Minibinder design against an HsdR helicase domain

The target is the restriction endonuclease type I HsdR second RecA-like helicase domain-containing protein.

Target sequence: MENSQQTINTKAEIMLEHFIPSVVNAKKLHGKAKGMVITQNIETAIRYYQAITRLLEAQGKPFKAVVAFSGDKTVDGIEYTEAGINGFPETKTRDKFNTDEYRLLIVPNKYLTGFDQPKLAAMYVDKKLQGVMAV

Starting binder sequence: MKFRVEFEKNGRARIYSEDGEIAAKIRIEINGGVISFIMDFDEEFVENNESEYLKELIKLGIEIFSEIIKELEK

Structure prediction before any mutation:
Amino acid sequence: MENSQQTINTKAEIMLEHFIPSVVNAKKLHGKAKGMVITQNIETAIRYYQAITRLLEAQGKPFKAVVAFSGDKTVDGIEYTEAGINGFPETKTRDKFNTDEYRLLIVPNKYLTGFDQPKLAAMYVDKKLQGVMAV
Amino acid sequence: MKFRVEFEKNGRARIYSEDGEIAAKIRIEINGGVISFIMDFDEEFVENNESEYLKELIKLGIEIFSEIIKELEK
Repeated sequence: MENSQQTINTKAEIMLEHFIPSVVNAKKLHGKAKGMVITQNIETAIRYYQAITRLLEAQGKPFKAVVAFSGDKTVDGIEYTEAGINGFPETKTRDKFNTDEYRLLIVPNKYLTGFDQPKLAAMYVDKKLQGVMAV
Repeated sequence: MKFRVEFEKNGRARIYSEDGEIAAKIRIEINGGVISFIMDFDEEFVENNESEYLKELIKLGIEIFSEIIKELEK
């Protein structure tokens, strides 16, 4: 297996290269449409948040992403929480995501069914080499 | 209220309302280990229907996506 962070960085690029033209620039749902990134686990969700945020900052930060998960998770020796990553309390995550400032929600698969987003127009799945072969 | 789904070639589908009007188009693309799902809502459907009906359409889209993912993991 190659460097998992490098693979995640490449997939994050693919997701944004699809999302920005197809949803954001196309102004789906009158410019209000949202997207979701579904990951295998909390560690991967944190790594996608970091990659996507860096890519968005490099593009002048046209919008923000939020991550959603419960509890603490240690990645590369650093402990993370949803609130610590997003910069606001977990109780505000839904409200923040409903604003125009936030367009992508990053969530581990086990939390997918517990999240209701009424403007969802796109979803992206990292199928970590278990995924669909293009054939 | 019930939706009708018509599957097409090349990872595409159409969702129709009970009245037979187009409600959304679905595209599924696979590129570089990323599965991309997009739902193109019909603007007239969005304008002419209550948010609860739109939420049901979105739930259907999520269910379709989830089922496709399950089939791919078999």

All structures and effects on binding described here are computed, and none has been tested experimentally.

Round 1. The changes are F65M+E73Q, both in the binder's second helix. F65 rests against target M123 and V125, while E73 has no lasting contact. The thing to know about this pair is that it is predicted to leave binding about the same, so the starting design remains the reference. M65 keeps only M123, and Q73 grazes target Q40 and N109. Binder I69 picks up target V125, which may compensate for the missing ring.

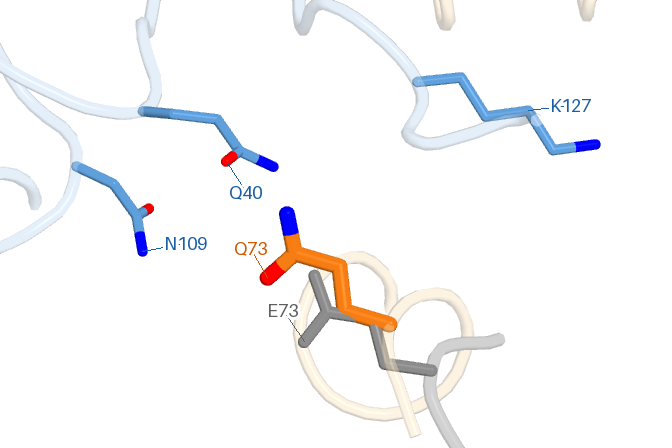
E73Q is shown with the old side chain in gray, the new one in orange, and target Q40, N109 and K127 in blue. Here and below, any dashes link polar atoms that lie close in one sampled model; a bond that most other predictions lack is treated as absent in the text.

Round 2. I38Y alters a residue in the binder's fourth strand that touches target H18, S22, V23 and K28. Were the binder to take on I38Y, the expected result would be little change in binding, and the reference stays. Y38 keeps H18 and V23 and hydrogen bonds to K28 and the S22 backbone. These polar bonds may simply replace the packing they displace.

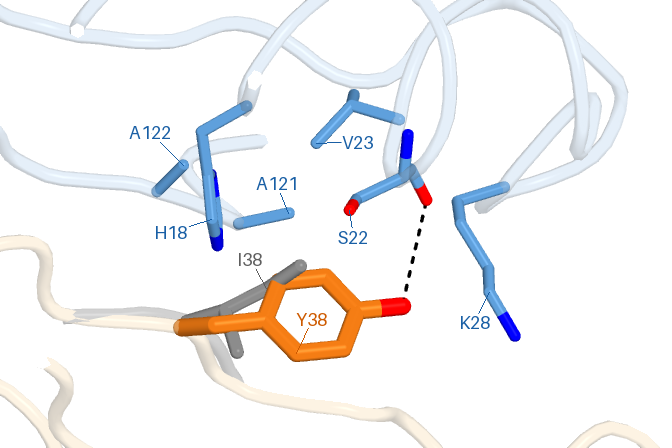
I38Y is shown with target H18, S22, V23 and K28.

Round 3. I38W+F65Y replaces the isoleucine lying against target H18, S22, V23 and K28, and the phenylalanine against target M123 and V125. Compared with the reference, the pair is predicted to make a poorer binder, and it is dropped. W38 meets target H18 and A122, Y65 retains only M123, and the binder shifts, with its V34 and S36 losing target Y124 and H18, respectively. The bulky indole or the added hydroxyl could be disturbing the fit.

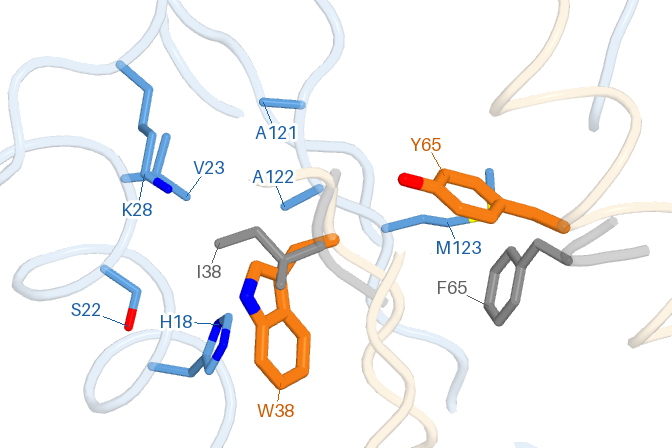
I38W+F65Y is shown with target H18, S22, V23, K28, A122 and M123.

Round 4. F41Q changes a fourth-strand residue whose ring lies against target L29 and A121. After F41Q, the binder is expected to show a gain in affinity, and this design becomes the reference. Q41 still touches L29 and now hydrogen bonds to the backbone of target P118 and L120. The likely reason is that this target loop offers polar backbone groups that an amide can satisfy and a phenyl ring cannot.

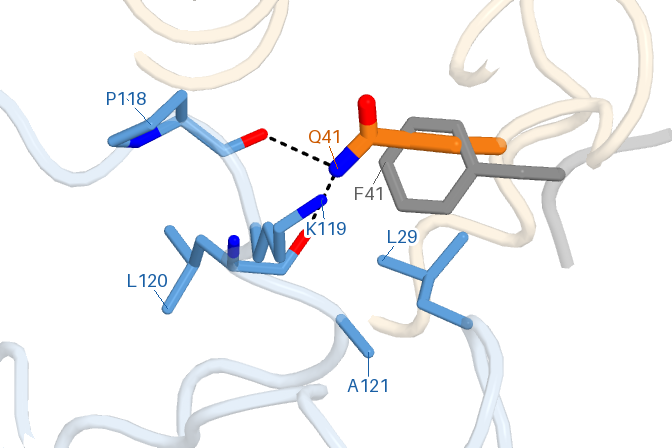
F41Q is shown with target L29, P118, L120 and A121.

Round 5. The changes are G33H+I35F. G33, in a binder loop, makes a backbone hydrogen bond with target K127, while I35 pairs with the backbone of target V125 and leans on K127. The point to note is that the pair greatly weakens the modelled interaction, so it is set aside. The backbone bonds survive, but F35 loses the packing against K127, and binder I69 and E73 lose target Q130 and G131. The ring may be too large for position 35, though this round cannot separate the changes.

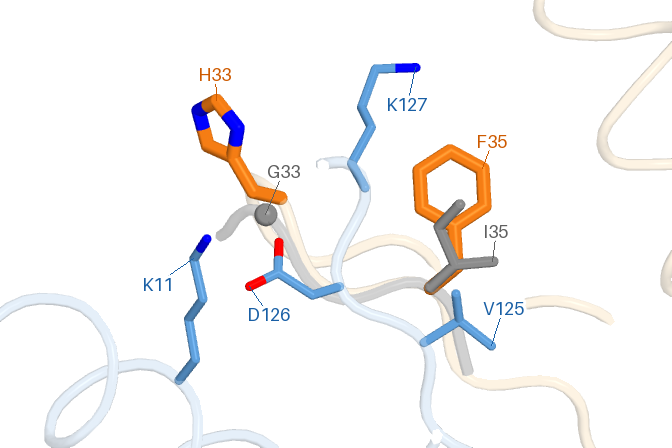
G33H+I35F is shown with target K11, V125, D126 and K127.

Round 6. E73N shortens and neutralizes a side chain that, in the present reference, touches target Q130 and G131. Were the binder to adopt it, predicted binding would stay about level, so it is not kept. N73 sits against Q130 and hydrogen bonds to its side chain and backbone. Bonds so near the binder's end may gain little over bonds to water.

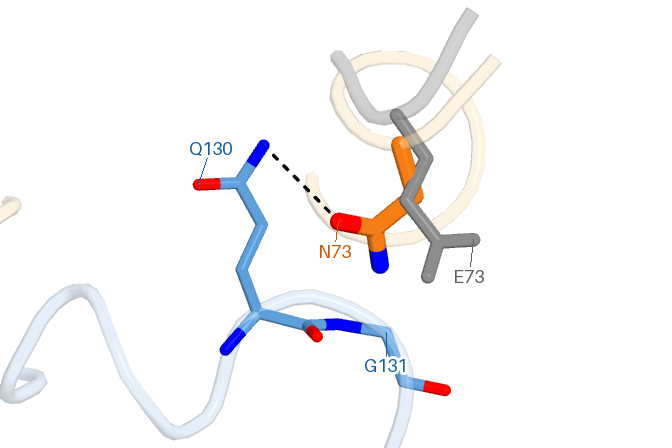
E73N is shown with target Q130 and G131.

Round 7. F37M+M39I changes the middle of the fourth strand. F37 pairs with the backbone of target M123 and touches M123 and V125, while M39 offers only backbone pairing with target A121. Against the reference, the pair is predicted to give a better binder, and both changes are carried forward. M37 gives up V125, I39 adds packing against target L120 and A121, and binder I62 reaches M123. The pairing holds. Branched isoleucine suits a strand and flexible methionine may make room for neighbors, but their shares are unknown.

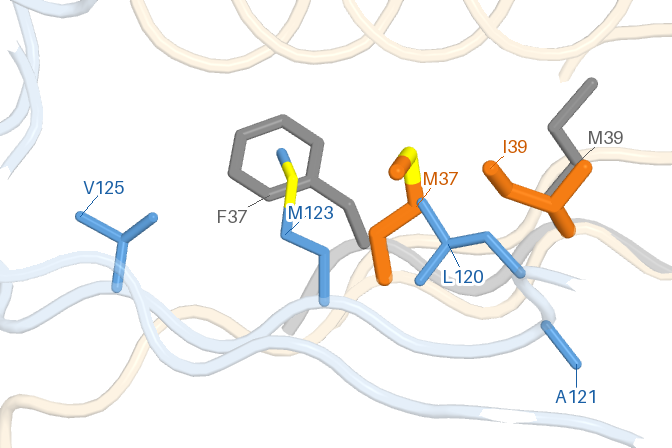
F37M+M39I is shown with target L120, A121, M123 and V125.

Round 8. M37L+I39W revisits these positions, where M37 contacts target M123 and I39 contacts target L120 and A121. After these changes, the binder is expected to show a large loss in affinity, and the reference stands. L37 keeps the methionine's contacts, but W39 loses L120, and binder Q41 and F65 come away from target L29 and V125. Crowding by tryptophan is plausible, although leucine may contribute.

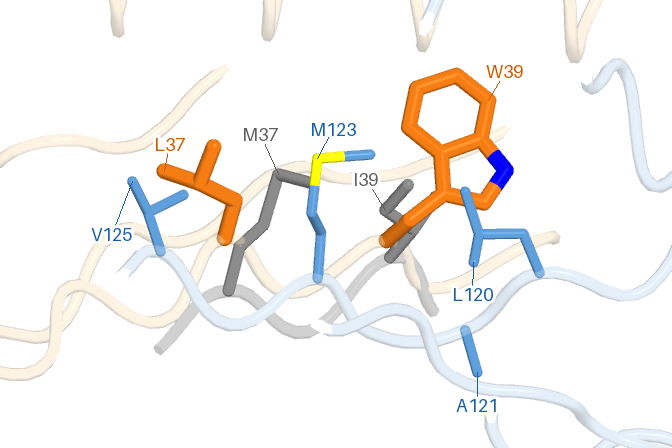
M37L+I39W is shown with target L120, A121, M123 and V125.

Round 9. The changes are I35V+I38L. I35 pairs with target V125 and rests on K127, and I38 by now touches only target H18. The thing to know about this pair is that it strengthens the predicted interaction, making it the new reference. V35 keeps the old contacts and adds packing against V125, while L38 only skims target H18, S22, V23 and A121. Binder F65 gains target Y124. The strand may seat more closely, through either change or both.

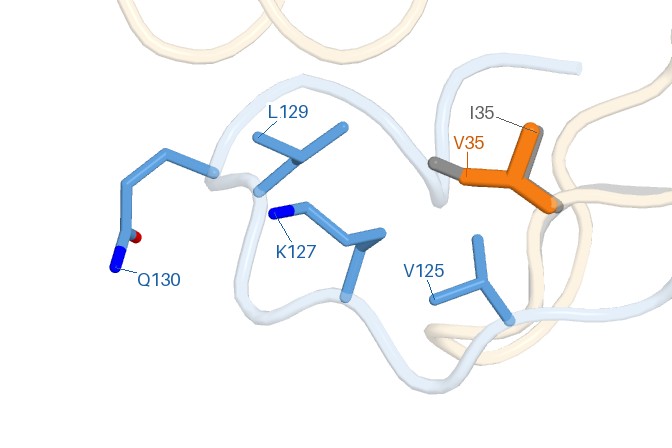
I35V is shown with target V125, K127, L129 and Q130.

Round 10. K59R+I68A+E73N lies wholly in the second helix. K59 brushes target D116, I68 has no stable target contact, and E73 just reaches target K127. Were the binder to take on all three, the computed result would be improved binding, and they enter the reference. R59 forms a salt bridge with D116, A68 stays off the target, and N73 grazes target K127 and L129. Arginine's broad charged group pairs well with a carboxylate, which is a plausible explanation, but K59R is not tested alone.

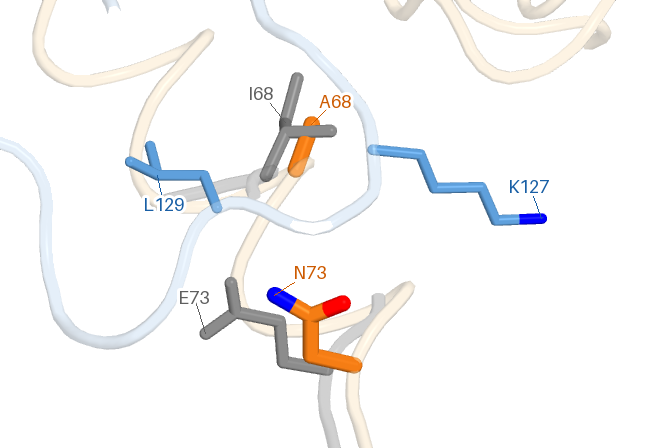
I68A+E73N is shown with target K127 and L129.

Round 11. L38F+I62A enlarges a strand residue that skims target H18, S22, V23 and A121, and trims a helix residue set against target L120, M123 and V135. Against the reference, the pair is predicted to bind less well, and it is discarded. F38 settles against target V23, K28 and A121, but A62 keeps only M123, and binder I39 also loses L120. The thinner cover of this hydrophobic patch may outweigh anything the ring adds.

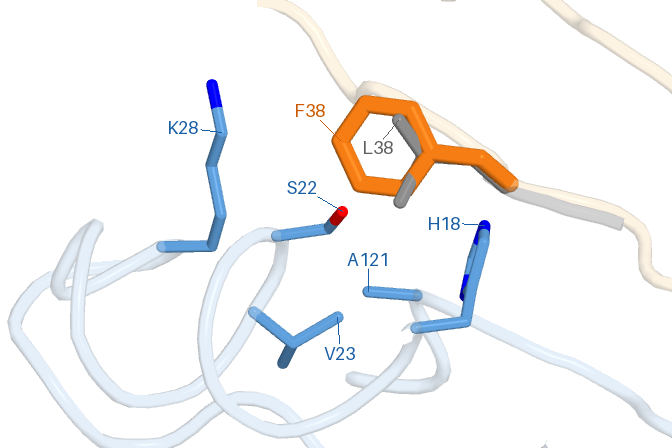
L38F is shown with target H18, S22, V23, K28 and A121.

Round 12. G33D adds an acidic side chain to the loop residue that bonds to the backbone of target K127. After G33D, expected affinity is about on a par with the reference, which is retained. D33 preserves that bond and touches target K11, without a salt bridge, while binder V34 loses target Y124. The gain and loss may cancel.

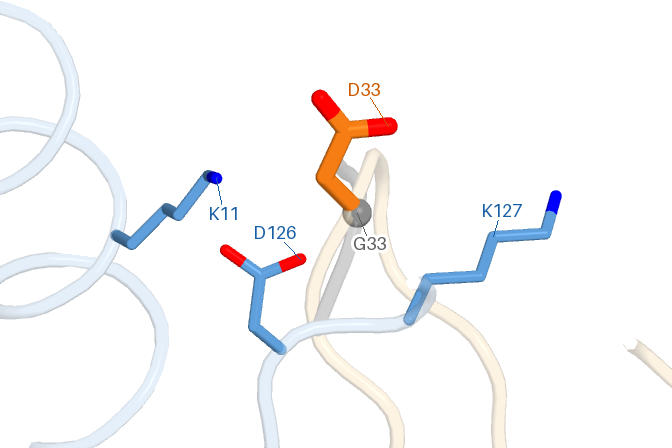
G33D is shown with target K11, D126 and K127.

Round 13. The changes are E47Y+K70G. E47, in the first helix, hydrogen bonds to target H30, and K70, in the second, lies against target V132. The main finding is a much weaker predicted interaction, so neither is kept. Y47 and G70 both lack lasting target contacts. Losing these outlying anchors may explain the drop, and glycine can also loosen a helix, but the cost cannot be assigned to one change.

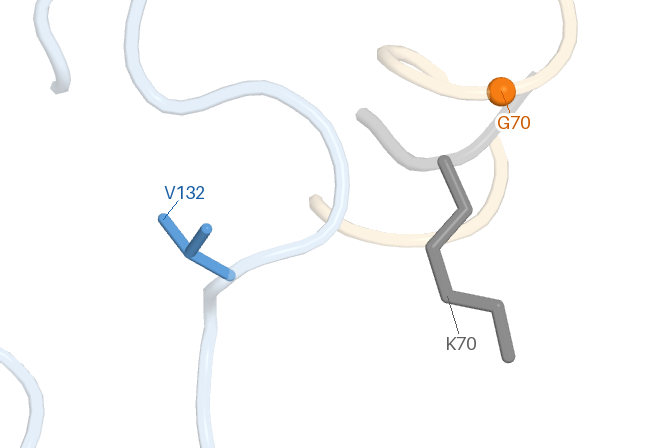
K70G is shown with target V132.

Round 14. L54N+I69Q makes two second-helix residues polar. L54 lightly contacts target P118, and I69 sits against target V125 and M133. Were the binder to take on the pair, the predicted result would be a large loss of binding, so the reference holds. N54 closes on P118, but Q69 leaves its hydrophobic partners and only brushes target K127, Q130 and V132. Binder R59 loses its salt bridge, and binder I62 loses target L120. Amides are probably poor substitutes on this largely nonpolar helix face.

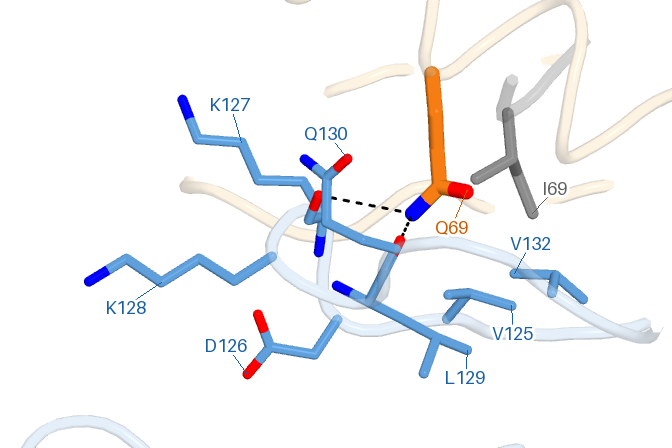
I69Q is shown with target V125, K127, Q130 and V132.

Round 15. G33H now comes alone, at the glycine bonded to the backbone of target K127. Against the reference, it is predicted to leave binding essentially unchanged, and it is not adopted. Like aspartate, H33 keeps the bond and meets target K11, while binder V34 loses target Y124. This points to I35F as the likelier cause of the round 5 loss, although the reference has since changed.

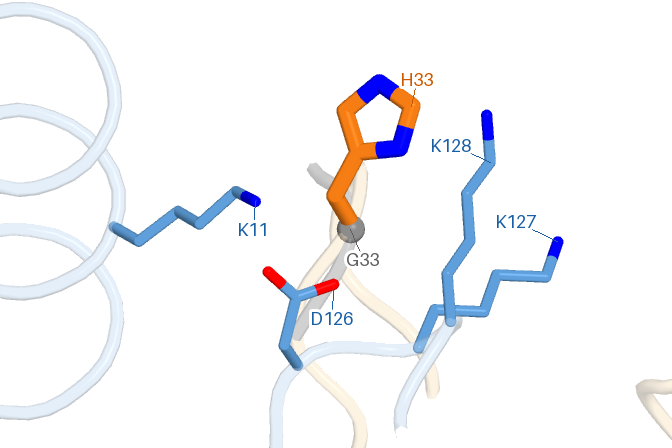
G33H is shown with target K11, D126, K127 and K128.

Round 16. The changes are M37L+K55N+F65T. M37 contacts target M123, K55 lies along target D116 and P118, and F65 covers target M123, V125 and M133. After all three, the binder is expected to lose affinity, and they are dropped. L37 keeps M123, N55 scarcely reaches D116, and T65 holds only V125. The binder shifts, breaking the backbone bonds from its G33 and V35 to target K127 and V125. Smaller helix side chains may support the strand less well, though M37L, also present in round 8, could contribute.

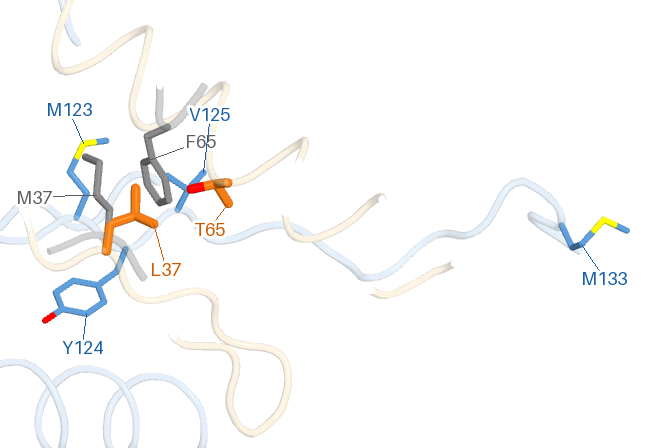
M37L+F65T is shown with target M123, Y124, V125 and M133.

Round 17. S36T+L54V changes a strand serine that touches target H18 and Y124, and a helix leucine that grazes target P118. The thing to know here is that the modelled interaction weakens sharply, so the reference stays. T36 keeps the same partners and V54 rests on P118, while binder N31 and V46 lose target I14 and L29. The contacts do not readily explain so large a drop.

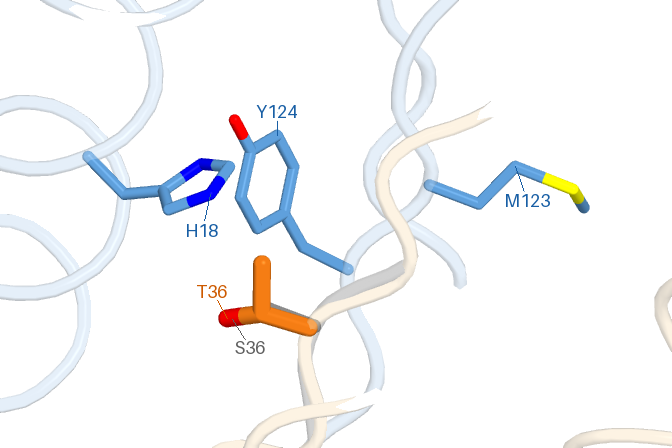
S36T is shown with target H18, M123 and Y124.

Round 18. E43D shortens a first-helix residue in faint contact with target K27, K28, L29 and H30. Were the binder to take it on, no real change in binding would be expected, and the reference is kept. D43 makes no persistent contact, suggesting that the glutamate's light touch adds little.

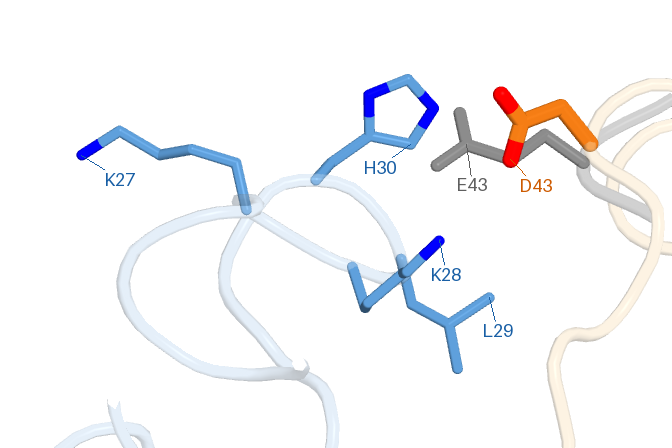
E43D is shown with target K27, K28, L29 and H30.

The best design is the reference from round 10, carrying I35V+F37M+I38L+M39I+F41Q+K59R+I68A+E73N. It is predicted to bind far better than the starting design, and its interface is modelled with confidence.

Final binder sequence: MKFRVEFEKNGRARIYSEDGEIAAKIRIEINGGVVSMLIDQDEEFVENNESEYLKELIRLGIEIFSEAIKELNK

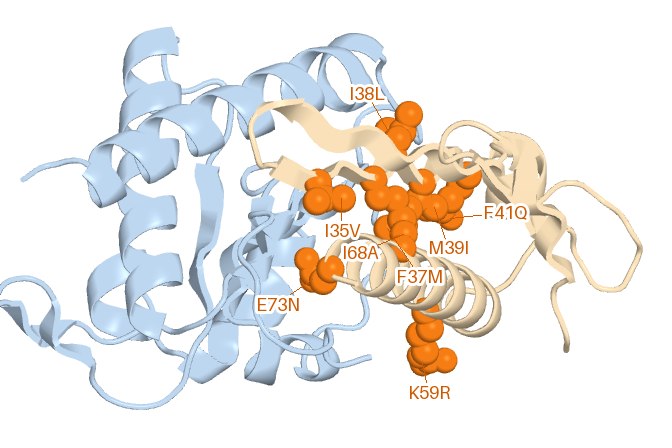
The whole final complex is shown with the target in pale blue, the binder in pale orange, and side chains that differ from the start as orange spheres.

The predictions favor a binder whose positions 33, 35, 37 and 39 pair backbone to backbone with target K127, V125, M123 and A121. Modest hydrophobic side chains suit this strand, as in binder V35, M37 and I39, alongside a small S36. The clearest single gain is glutamine at binder position 41, whose amide reaches the backbone of target P118 and L120.

The favored second helix lays binder I58, I62, F65 and I69 over the hydrophobic surface formed by target P118, L120, M123, V125, M133 and V135, with methionine also tolerated at 65. Around this core, binder D40 and R59 form salt bridges with target K28 and D116, binder E47 hydrogen bonds to target H30, and binder K70 rests on target V132. Binder positions 33, 38, 43 and 73 accept some variation.

The predictions disfavor designs with large rings at binder positions 35 or 39, with small or polar residues at 62, 65 or 69, or without the contacts made by 47 and 70. I38W+F65Y and even the conservative S36T+L54V are also best avoided. All these losses come from combined changes, so they are firmer warnings about the combinations than about any one residue.